A tyrosine on a short helix lies at the centre of this binding site, where both chains of an antibody Fv reach it. It belongs to the target, a polyketide synthase sequence from the Rhizobium/Agrobacterium group, possibly a single domain of the enzyme. Every structure described here is modelled, and every gain, loss or tie in binding is a computed estimate rather than a measurement.

Target: MSDVQTKFSYAEAKTWLVEKFAYKLSVPASEIDVNKIFTDFGLDSTETLVLAGEMEQWLGFELPPTAMWYHPTIEKLANYLVEAKDLFEKGEL

Starting Fv: VH: QVQLVQSGAEVKKPGASVKVSCKASGYTFIDYDMVWVRQAPGQGLEWMGDLLPDYGIAFYSENFKGRVTMTRDTSTSTVYMELSSLRSEDTAVYYCARDVSPDTPFSHWGQGTLVTVSS VL: DIQMTQSPSSLSASVGDRVTITCQASQDIRKYLSWYQQKPGKAPKLLIYYAKNLKDGVPSRFSGSGSGQDYTLTISSLQPEDFATYYCLQHYSITHTFGQGTKLEIK

Predicted starting complex, target first:
């Protein structure tokens, strides 16, 4: 219910992703390159699935399974999450 | 308005390669994927792969077993599809299309490029 | 890969008829299905995206429905210009898959 009424911005999505990657990699957030392709960060497939699940829990809705493939950097994914939220609210995600 | 203009028809011999271009205009080139789809004479549509032009990352159909390479030139807003080790069954019309996943997949199409592989 | 089975392969109908074309996916594709119209010698044209949304400029006689594995394109009152081959496409997975096509003949 709250996820349908929740608004967030690109900046909030980007910050959430930066903090999640920093945590998973055990580095300061300032070391996270938002333009780096996800496969170059060195997360294994299990860590990637966990991140995707945490992201969907934070959003309150499911994403297309291809989302991180088609939006393969933090910057691109954050932009997409704003669009995805709008589409979800319209019943189009 | 979105336009995708493809290079002209090609005639090739078996074993050769072909490189088809697709020039995009009317939108921000790096923001949208470009897909390649082919259609053999009298047959249906076959997806070949997607190119993400911002990073030059491509995803290919396994049906081509590494014979396809997709590249781009961001300075000319052009995507290229190269198919190597051509066979007679590669005779087809090759289309580029803009993919606005997940919303409007393959929303705009090029005019098609006929590639004929003589056997 | 996700297989898309399109039915029928071909069909003949009269102007004014209601026509339905179906696509069945080998697994749930969560409405990530689109419909295309292709006339001879032309590139395909997007009609319907996300199973039910009509692309701008497409006549309202076209509609899409379905969920899960089963999807339908409907033409409510067939017109002469609807003679074409129709394709569905799933884009739920990285590997995109077209149905084999339905050739619609008028008269």
């Amino acid at each position: 219910m709250s996820d349908v009424q929740t608004k967030f911005s690109y900046a909030e999505a980007k910050t959430w992703l930066v903090e999640k990657f920093a945590y998973k990699l055990s580095v300061p957030a300032s070391e996270i390159d938002v333009n780096k392709i996800f496969t170059d960060f060195g997360l294994d497939s299990t860590e990637t699935l966990v991140l995707a699940g945490e992201m969907e829990q934070w959003l309150g809705f499911e994403l297309p399974p291809t989302a991180m493939w088609y939006h393969p950097t933090i910057e691109k994914l954050a932009n997409y999450l704003v669009e995805a939220k709008d589409l979800f609210e319209k019943g189009e995600l | 308005q979105v336009q995708l203009v493809q290079s002209g028809a090609e005639v090739k011999k078996p074993g050769a390669s072909v490189k088809v271009s697709c020039k995009a205009s009317g939108y921000t080139f790096i923001d949208y994927d470009m897909v390649w789809v082919r259609q053999a004479p009298g047959q249906g549509l076959e997806w070949m792969g997607d190119l993400l032009p911002d990073y030059g990352i491509a995803f290919y159909s396994e049906n081509f077993k590494g014979r396809v390479t997709m590249t781009r030139d961001t300075s000319t807003s052009t995507v290229y599809m190269e198919l190597s080790s051509l066979r007679s069954e590669d005779t087809a019309v090759y289309y580029c299309a803009r993919d606005v996943s997940p919303d409007t997949p393959f929303s705009h199409w090029g005019q098609g490029t006929l590639v004929t592989v003589s056997s | 890969d996700i297989q898309m089975t399109q039915s029928p392969s071909s069909l003949s109908a009269s102007v004014g008829d209601r026509v339905t074309i179906t696509c069945q996916a080998s697994q749930d594709i969560r409405k990530y299905l689109s419909w295309y119209q292709q006339k001879p010698g032309k590139a395909p044209k997007l009609l319907i995206y996300y199973a039910k949304n009509l692309k701008d400029g497409v006549p309202s006689r076209f509609s899409g429905s379905g969920s899960g594995q089963d999807y339908t394109l409907t033409i409510s009152s067939l017109q002469p210009e609807d003679f074409a081959t129709y394709y569905c496409l799933q884009h739920y997975s990285i590997t995109h898959t077209f149905g084999q096509g339905t050739k619609l003949e008028i008269k």

Numbering runs sequentially along each chain. Antibody residues are labelled heavy or light, and all others belong to the target. The central tyrosine, Tyr70, hydrogen-bonds to heavy Asp50 and light His96. To one side, CDR-H2 covers Ile37, Pro72 and Thr73, and heavy Asp54 forms a salt bridge with Lys76. To the other, the light chain meets the loop from Glu62 to Thr66 and the tail ending at Leu93. Each mutant is built on and compared with the template, the best design so far, which is initially the starting Fv.

We begin with heavy Tyr55Phe in CDR-H2, where the tyrosine rests against Ile37 and Thr73. The mutant's predicted grip on the target tightens. Phenylalanine keeps those neighbours and also reaches Pro72 and Lys76. The hydroxyl had no evident hydrogen-bond partner on the target, so removing it probably lets the ring settle further into a largely nonpolar patch. This mutant becomes the template.

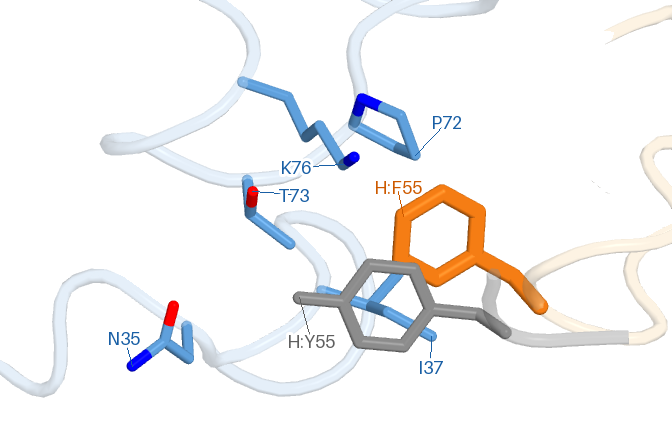
Heavy Tyr55Phe, with the old side chain in gray, the new one in orange, and target residues including Ile37, Pro72, Thr73 and Lys76 in blue. Only one of the repeated predictions is pictured each time, with dashes for its possible hydrogen bonds; only those that persist from model to model count as bonds in the text.

Light Arg30Asn changes a CDR-L1 arginine that lies along Glu62, forms a salt bridge with it and hydrogen-bonds to the backbone of Leu63. In the predictions, this mutant underperforms the template by a wide margin. The complex cannot be modelled reliably, so there are no new contacts to read. Asparagine is short and neutral, and presumably supplies neither the reach nor the charge this spot needs.

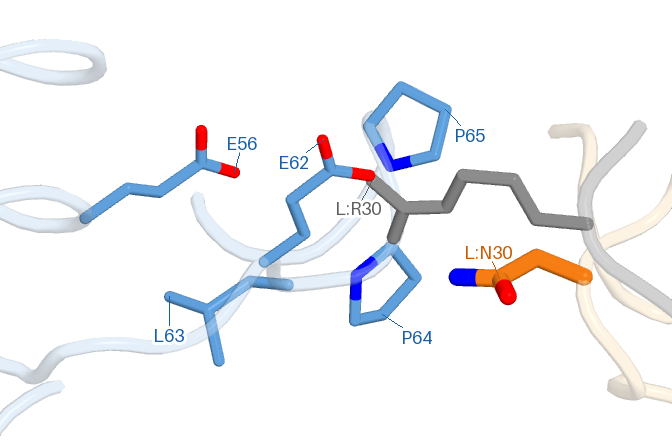
Light Arg30Asn beside target Glu62, Leu63, Pro64 and Pro65.

Light Ile94Ala trims a CDR-L3 side chain that sits against Thr66 and Trp69. Predicted affinity sinks far below the template's. Again no dependable binding arrangement emerges. A lone methyl group is likely too small to fill the space beside the tryptophan ring.

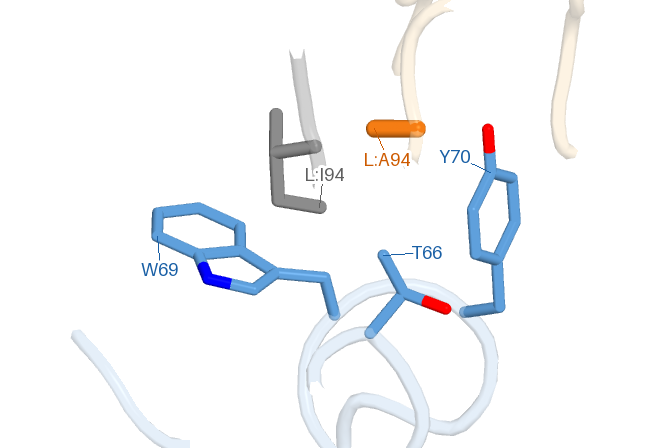
Light Ile94Ala with target Thr66, Trp69 and Tyr70.

Heavy Asp33Asn swaps acid for amide at a CDR-H1 position that contacts Tyr70. The modelled result is tighter binding. The asparagine only grazes Tyr70, while heavy Asp103 picks up contact with Leu87. These changes do not clearly explain the gain, though a neutral group may be easier to bury near an aromatic ring than a charged one. The substitution joins heavy Tyr55Phe in the template.

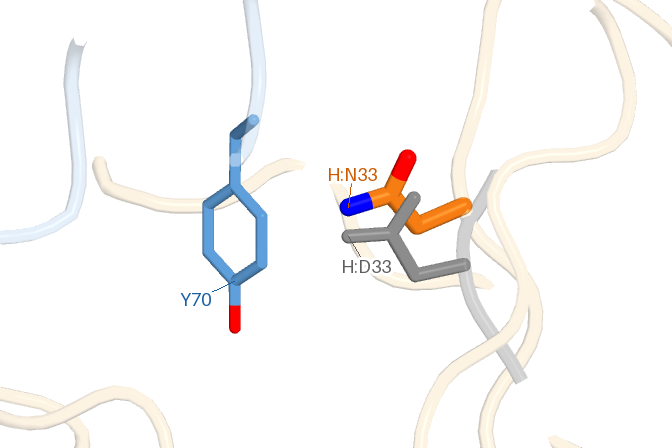
Heavy Asp33Asn next to target Tyr70.

Light Tyr92Ile replaces a CDR-L3 ring that leans on Pro65. The complex is expected to form about as readily as before. Isoleucine also contacts Pro65, although the hydrogen bond from light His96 to Tyr70 disappears. The proline seems content with either an aromatic or an aliphatic partner. A tie is not enough to change the template.

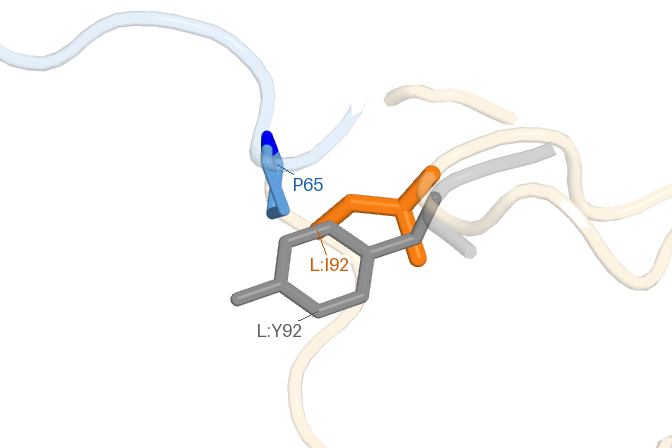
Light Tyr92Ile against target Pro65.

Heavy Ile57Ala is combined with light Tyr50Glu/Ser93Thr. Heavy Ile57 contacts Ile37, and light Ser93 just brushes Thr66. Light Tyr50, in CDR-L2, lies over Glu92 and Leu93 and hydrogen-bonds to the backbone of the latter. Together, the substitutions make a looser predicted binder. The alanine skims Ile37 and Trp69, the threonine remains marginal, and the glutamate finds no lasting partner. Several CDR-H2 contacts with Tyr70 vanish as others form with Trp69. Lost nonpolar surface and an acid placed near the acidic tail could both hurt, but this mutant cannot separate them.

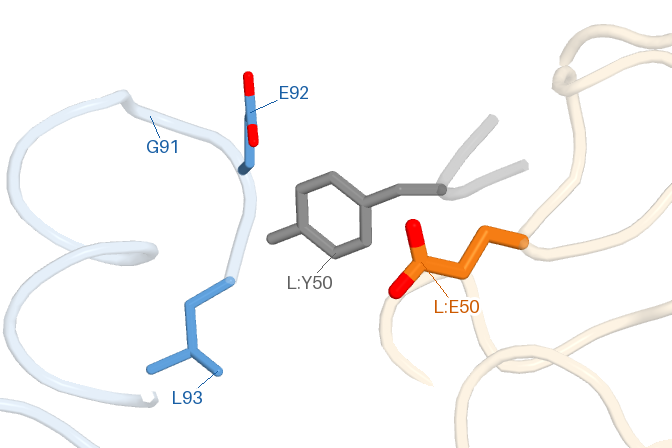
Light Tyr50Glu with target Gly91, Glu92 and Leu93.

Light Arg30Lys keeps a positive charge at the position that engages Glu62 and the Leu63 backbone. The computed grip loosens. Lysine hardly reaches Glu62 and makes neither the salt bridge nor the backbone bond. Charge alone appears insufficient: arginine's longer side chain ends in a broad guanidinium group that can serve both partners at once.

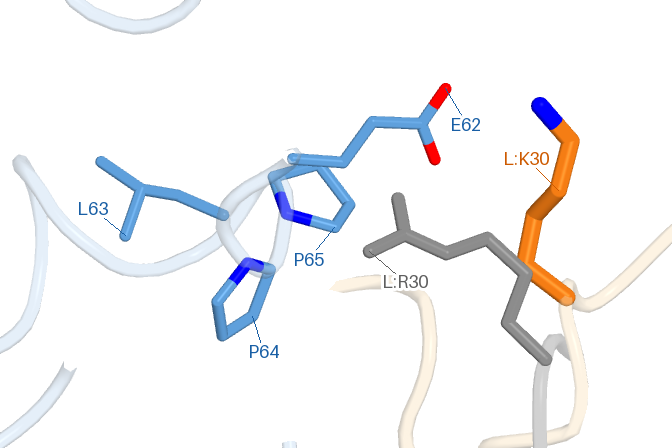
Light Arg30Lys near target Glu62 and Leu63.

Light Arg30Tyr puts an aromatic ring in place of the same arginine and its links to Glu62 and Leu63. This mutant falls far behind the template in predicted binding. Tyrosine touches Glu62 but reproduces neither polar interaction, and contacts with Pro64, Leu87 and Glu92 are lost elsewhere. The arginine may therefore help position the wider interface, a job that bulk alone cannot do.

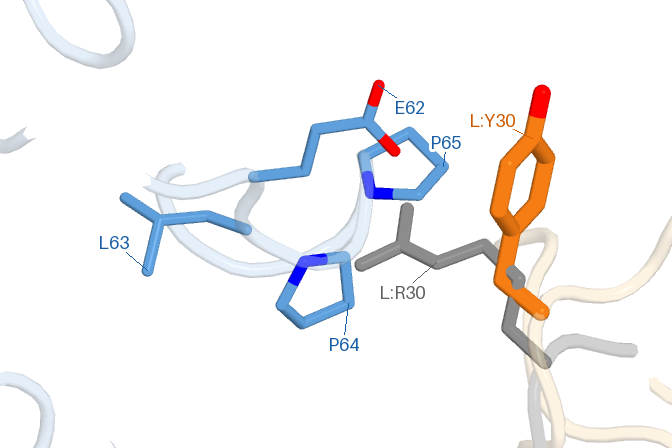
Light Arg30Tyr beside target Glu62, Leu63 and Pro64.

Heavy Asp103Tyr alters a CDR-H3 aspartate that touches Leu87 and sits near the like charge of Glu83. Predicted affinity drops below the template's. Yet the tyrosine contacts Pro64, Tyr80 and Leu93 and hydrogen-bonds to Tyr80, while heavy Ile57 lets go of Ile37. The local contacts do not account for the decline. Perhaps the loop, as it stands, accommodates the ring only at a cost elsewhere.

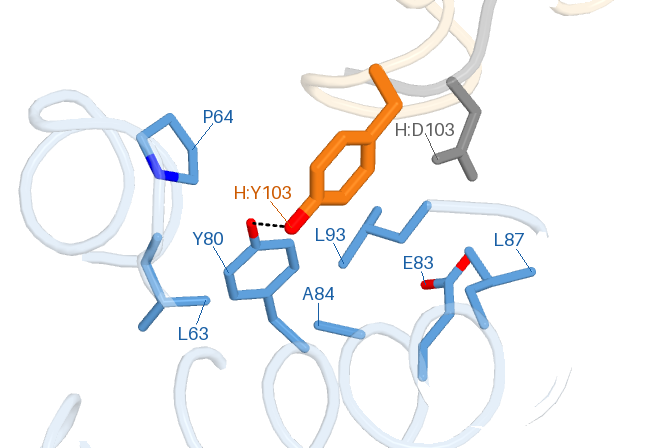
Heavy Asp103Tyr among target Pro64, Tyr80, Glu83, Leu87 and Leu93.

Light Asn53Tyr enlarges a CDR-L2 residue that meets Glu92. The calculation gives weaker binding. Tyrosine keeps the contact and adds a hydrogen bond to Glu92, but heavy Leu52 and heavy Phe59 part from Tyr70, and heavy Pro102 from Pro64. An exposed bond at the rim is probably poor compensation for disturbed packing at the centre.

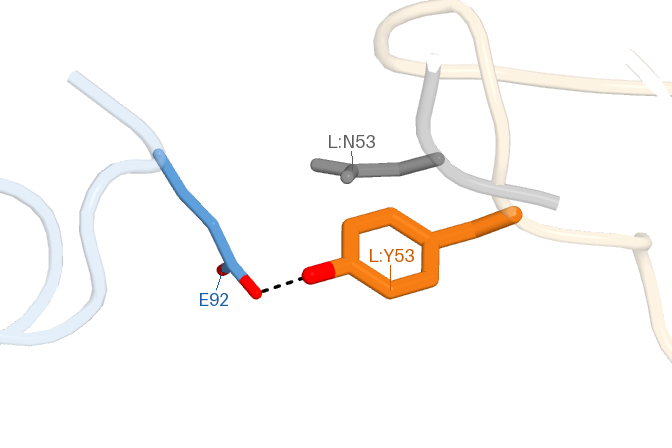
Light Asn53Tyr next to target Glu92.

Heavy Pro102Ala is tested with light Arg30Asn/Ile94Met. In the template, heavy Pro102 of CDR-H3 contacts Pro64 and Tyr80, light Arg30 holds Glu62 and Leu63, and light Ile94 meets Thr66, Trp69 and Tyr70. The complex is predicted to form less readily. Alanine loses Tyr80, asparagine scarcely touches Glu62, and methionine keeps Thr66 and Trp69 but not Tyr70. Heavy Leu52 and heavy Ile57 gain contact with Trp69. The missing arginine is a plausible cause, given its effect alone, but the other two substitutions cannot be judged individually.

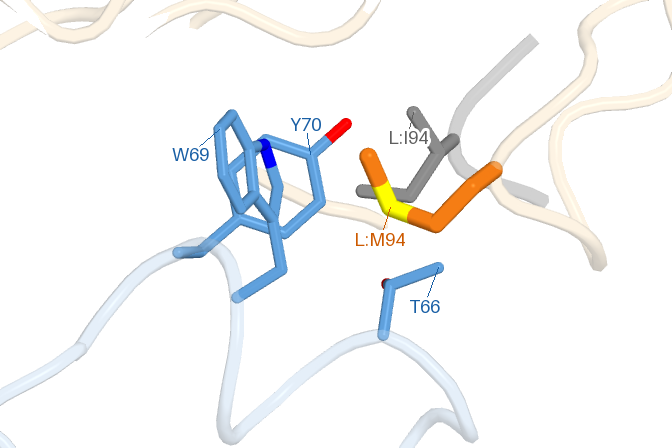
Light Ile94Met with target Thr66, Trp69 and Tyr70.

Heavy Asp103Glu lengthens the acid that touches Leu87 and lies close to Glu83. The modelled binder is neither tighter nor looser. Glutamate hydrogen-bonds to Tyr80 and reaches Leu93, while part of CDR-H2 trades Tyr70 for Trp69. Gains and losses may simply cancel, and the template keeps its aspartate.

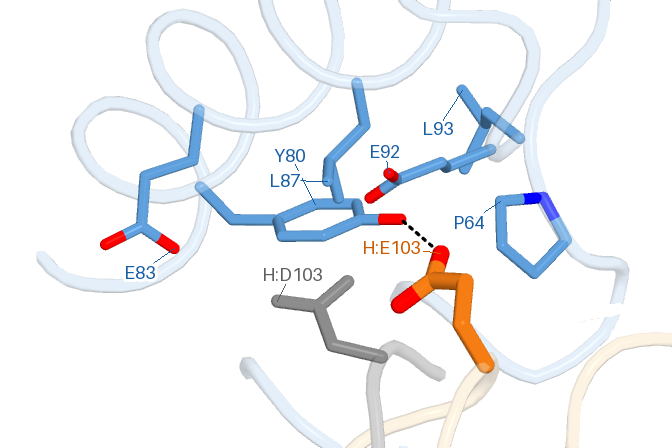
Heavy Asp103Glu near target Tyr80, Glu83, Leu87 and Leu93.

Light Ser93Thr now appears alone, at the CDR-L3 position that brushes Thr66. The predicted grip is essentially unchanged. Threonine stays just as peripheral, so its extra methyl group apparently has little to act on. This suggests that the earlier loss with heavy Ile57Ala and light Tyr50Glu owed more to one or both of those substitutions. Serine is retained.

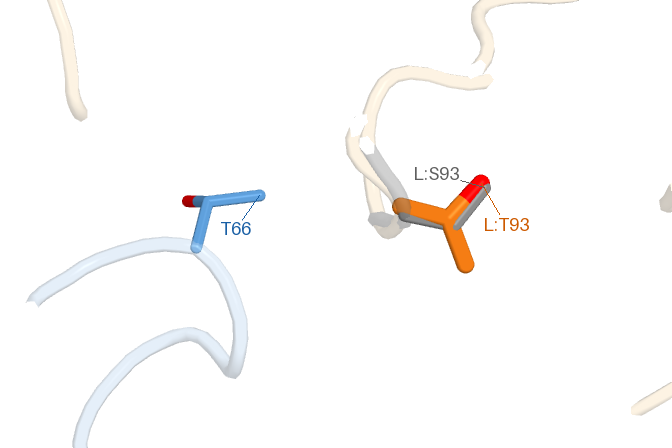
Light Ser93Thr beside target Thr66.

Light Tyr32Leu exchanges a CDR-L1 ring that rests on Pro64 for a branched aliphatic group. The mutant trails the template in computed binding. Leucine still touches Pro64, so the contacts alone offer no explanation. Aromatic faces often stack well against proline, and leucine may make a poorer version of the same contact.

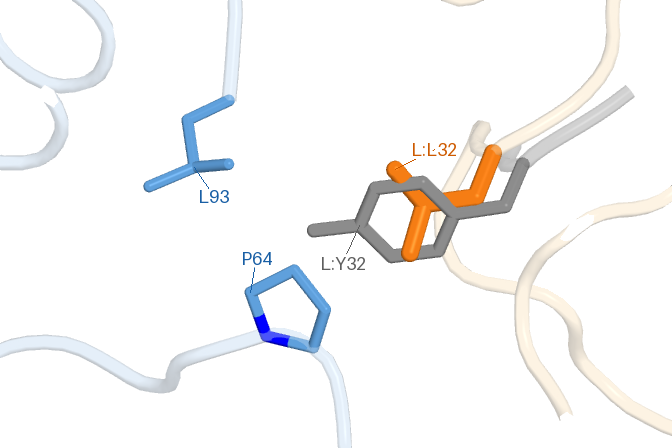
Light Tyr32Leu with target Pro64 and Leu93.

Heavy Pro102Ile/Asp103Tyr is paired with light His96Lys. Beforehand, heavy Pro102 contacts Pro64 and Tyr80, heavy Asp103 touches Leu87 near Glu83, and light His96 in CDR-L3 hydrogen-bonds to Tyr70. Predicted affinity rises above the template's. Isoleucine keeps the proline's partners and adds Thr66, Tyr70 and His71. Tyrosine spreads across Pro64, Tyr80, Ala84, Leu87 and Leu93 and hydrogen-bonds to Tyr80, while lysine preserves the bond to Tyr70. At the tail, light Asn53 gains a bond to the Glu92 backbone, and light Tyr50 loses its Glu92 contact and its bond to Leu93.

The same tyrosine lowered predicted binding on its own, so context evidently matters. Replacing the rigid proline may let CDR-H3 seat the ring better, but the isoleucine or lysine could also be helping independently. All three substitutions enter the template.

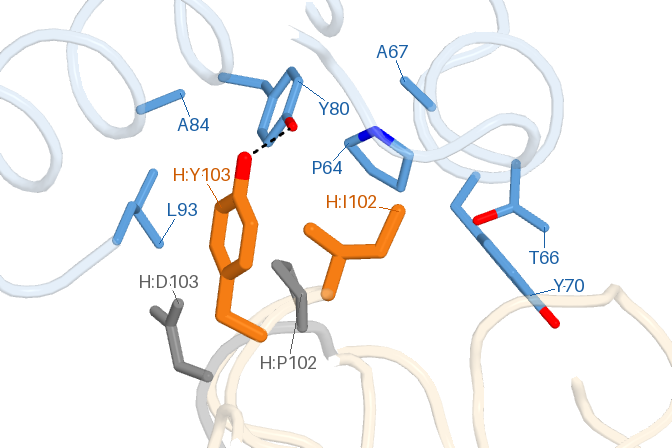
Heavy Pro102Ile/Asp103Tyr among target Pro64, Thr66, Tyr70, Tyr80, Ala84 and Leu93.

Light Ile94Val shortens the side chain that meets Thr66, Trp69 and Tyr70. Binding is predicted to stay about the same. Valine gives up Tyr70 but holds the other two. Unlike alanine, it seems to retain enough nonpolar bulk for the position. The template keeps isoleucine.

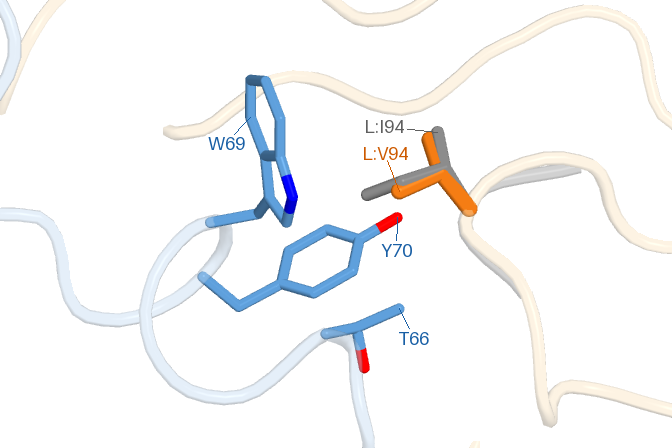
Light Ile94Val against target Thr66, Trp69 and Tyr70.

The best design overall carries heavy Asp33Asn/Tyr55Phe/Pro102Ile/Asp103Tyr and light His96Lys. It is predicted to bind far better than the starting Fv, with a confidently modelled interface.

Final Fv: VH: QVQLVQSGAEVKKPGASVKVSCKASGYTFIDYNMVWVRQAPGQGLEWMGDLLPDFGIAFYSENFKGRVTMTRDTSTSTVYMELSSLRSEDTAVYYCARDVSIYTPFSHWGQGTLVTVSS VL: DIQMTQSPSSLSASVGDRVTITCQASQDIRKYLSWYQQKPGKAPKLLIYYAKNLKDGVPSRFSGSGSGQDYTLTISSLQPEDFATYYCLQHYSITKTFGQGTKLEIK

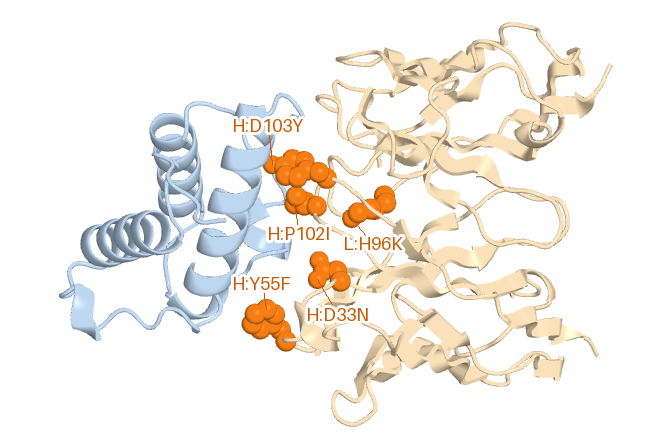
The whole final complex, with the target in pale blue, the Fv in pale orange and the side chains that differ from the start as orange spheres.

For this target, the predictions favor a well-packed centre around Tyr70, with hydrogen bonds from heavy Asp50 and light Lys96 and nonpolar cover from heavy Leu52 and heavy Phe59. Heavy position 33 does better with an amide than an acid. The Ile37 and Pro72 patch prefers phenylalanine to tyrosine at heavy 55, beside the untested salt bridge from heavy Asp54 to Lys76. The surface spanning Pro64, Tyr80 and Leu87 suits isoleucine and tyrosine at heavy 102 and 103, introduced together with light Lys96.

On the light chain, the predictions favor arginine at 30 for Glu62 and the Leu63 backbone, tyrosine at 32 for Pro64, and isoleucine or valine at 94 for Thr66 and Trp69. Light 92 and 93 tolerate the changes tried. The models argue against replacing light Arg30, shrinking light 94 to alanine, placing tyrosine at light 53, or adding heavy Tyr103 alone. More tentatively, they discourage an acid at light 50 combined with a smaller side chain at heavy 57.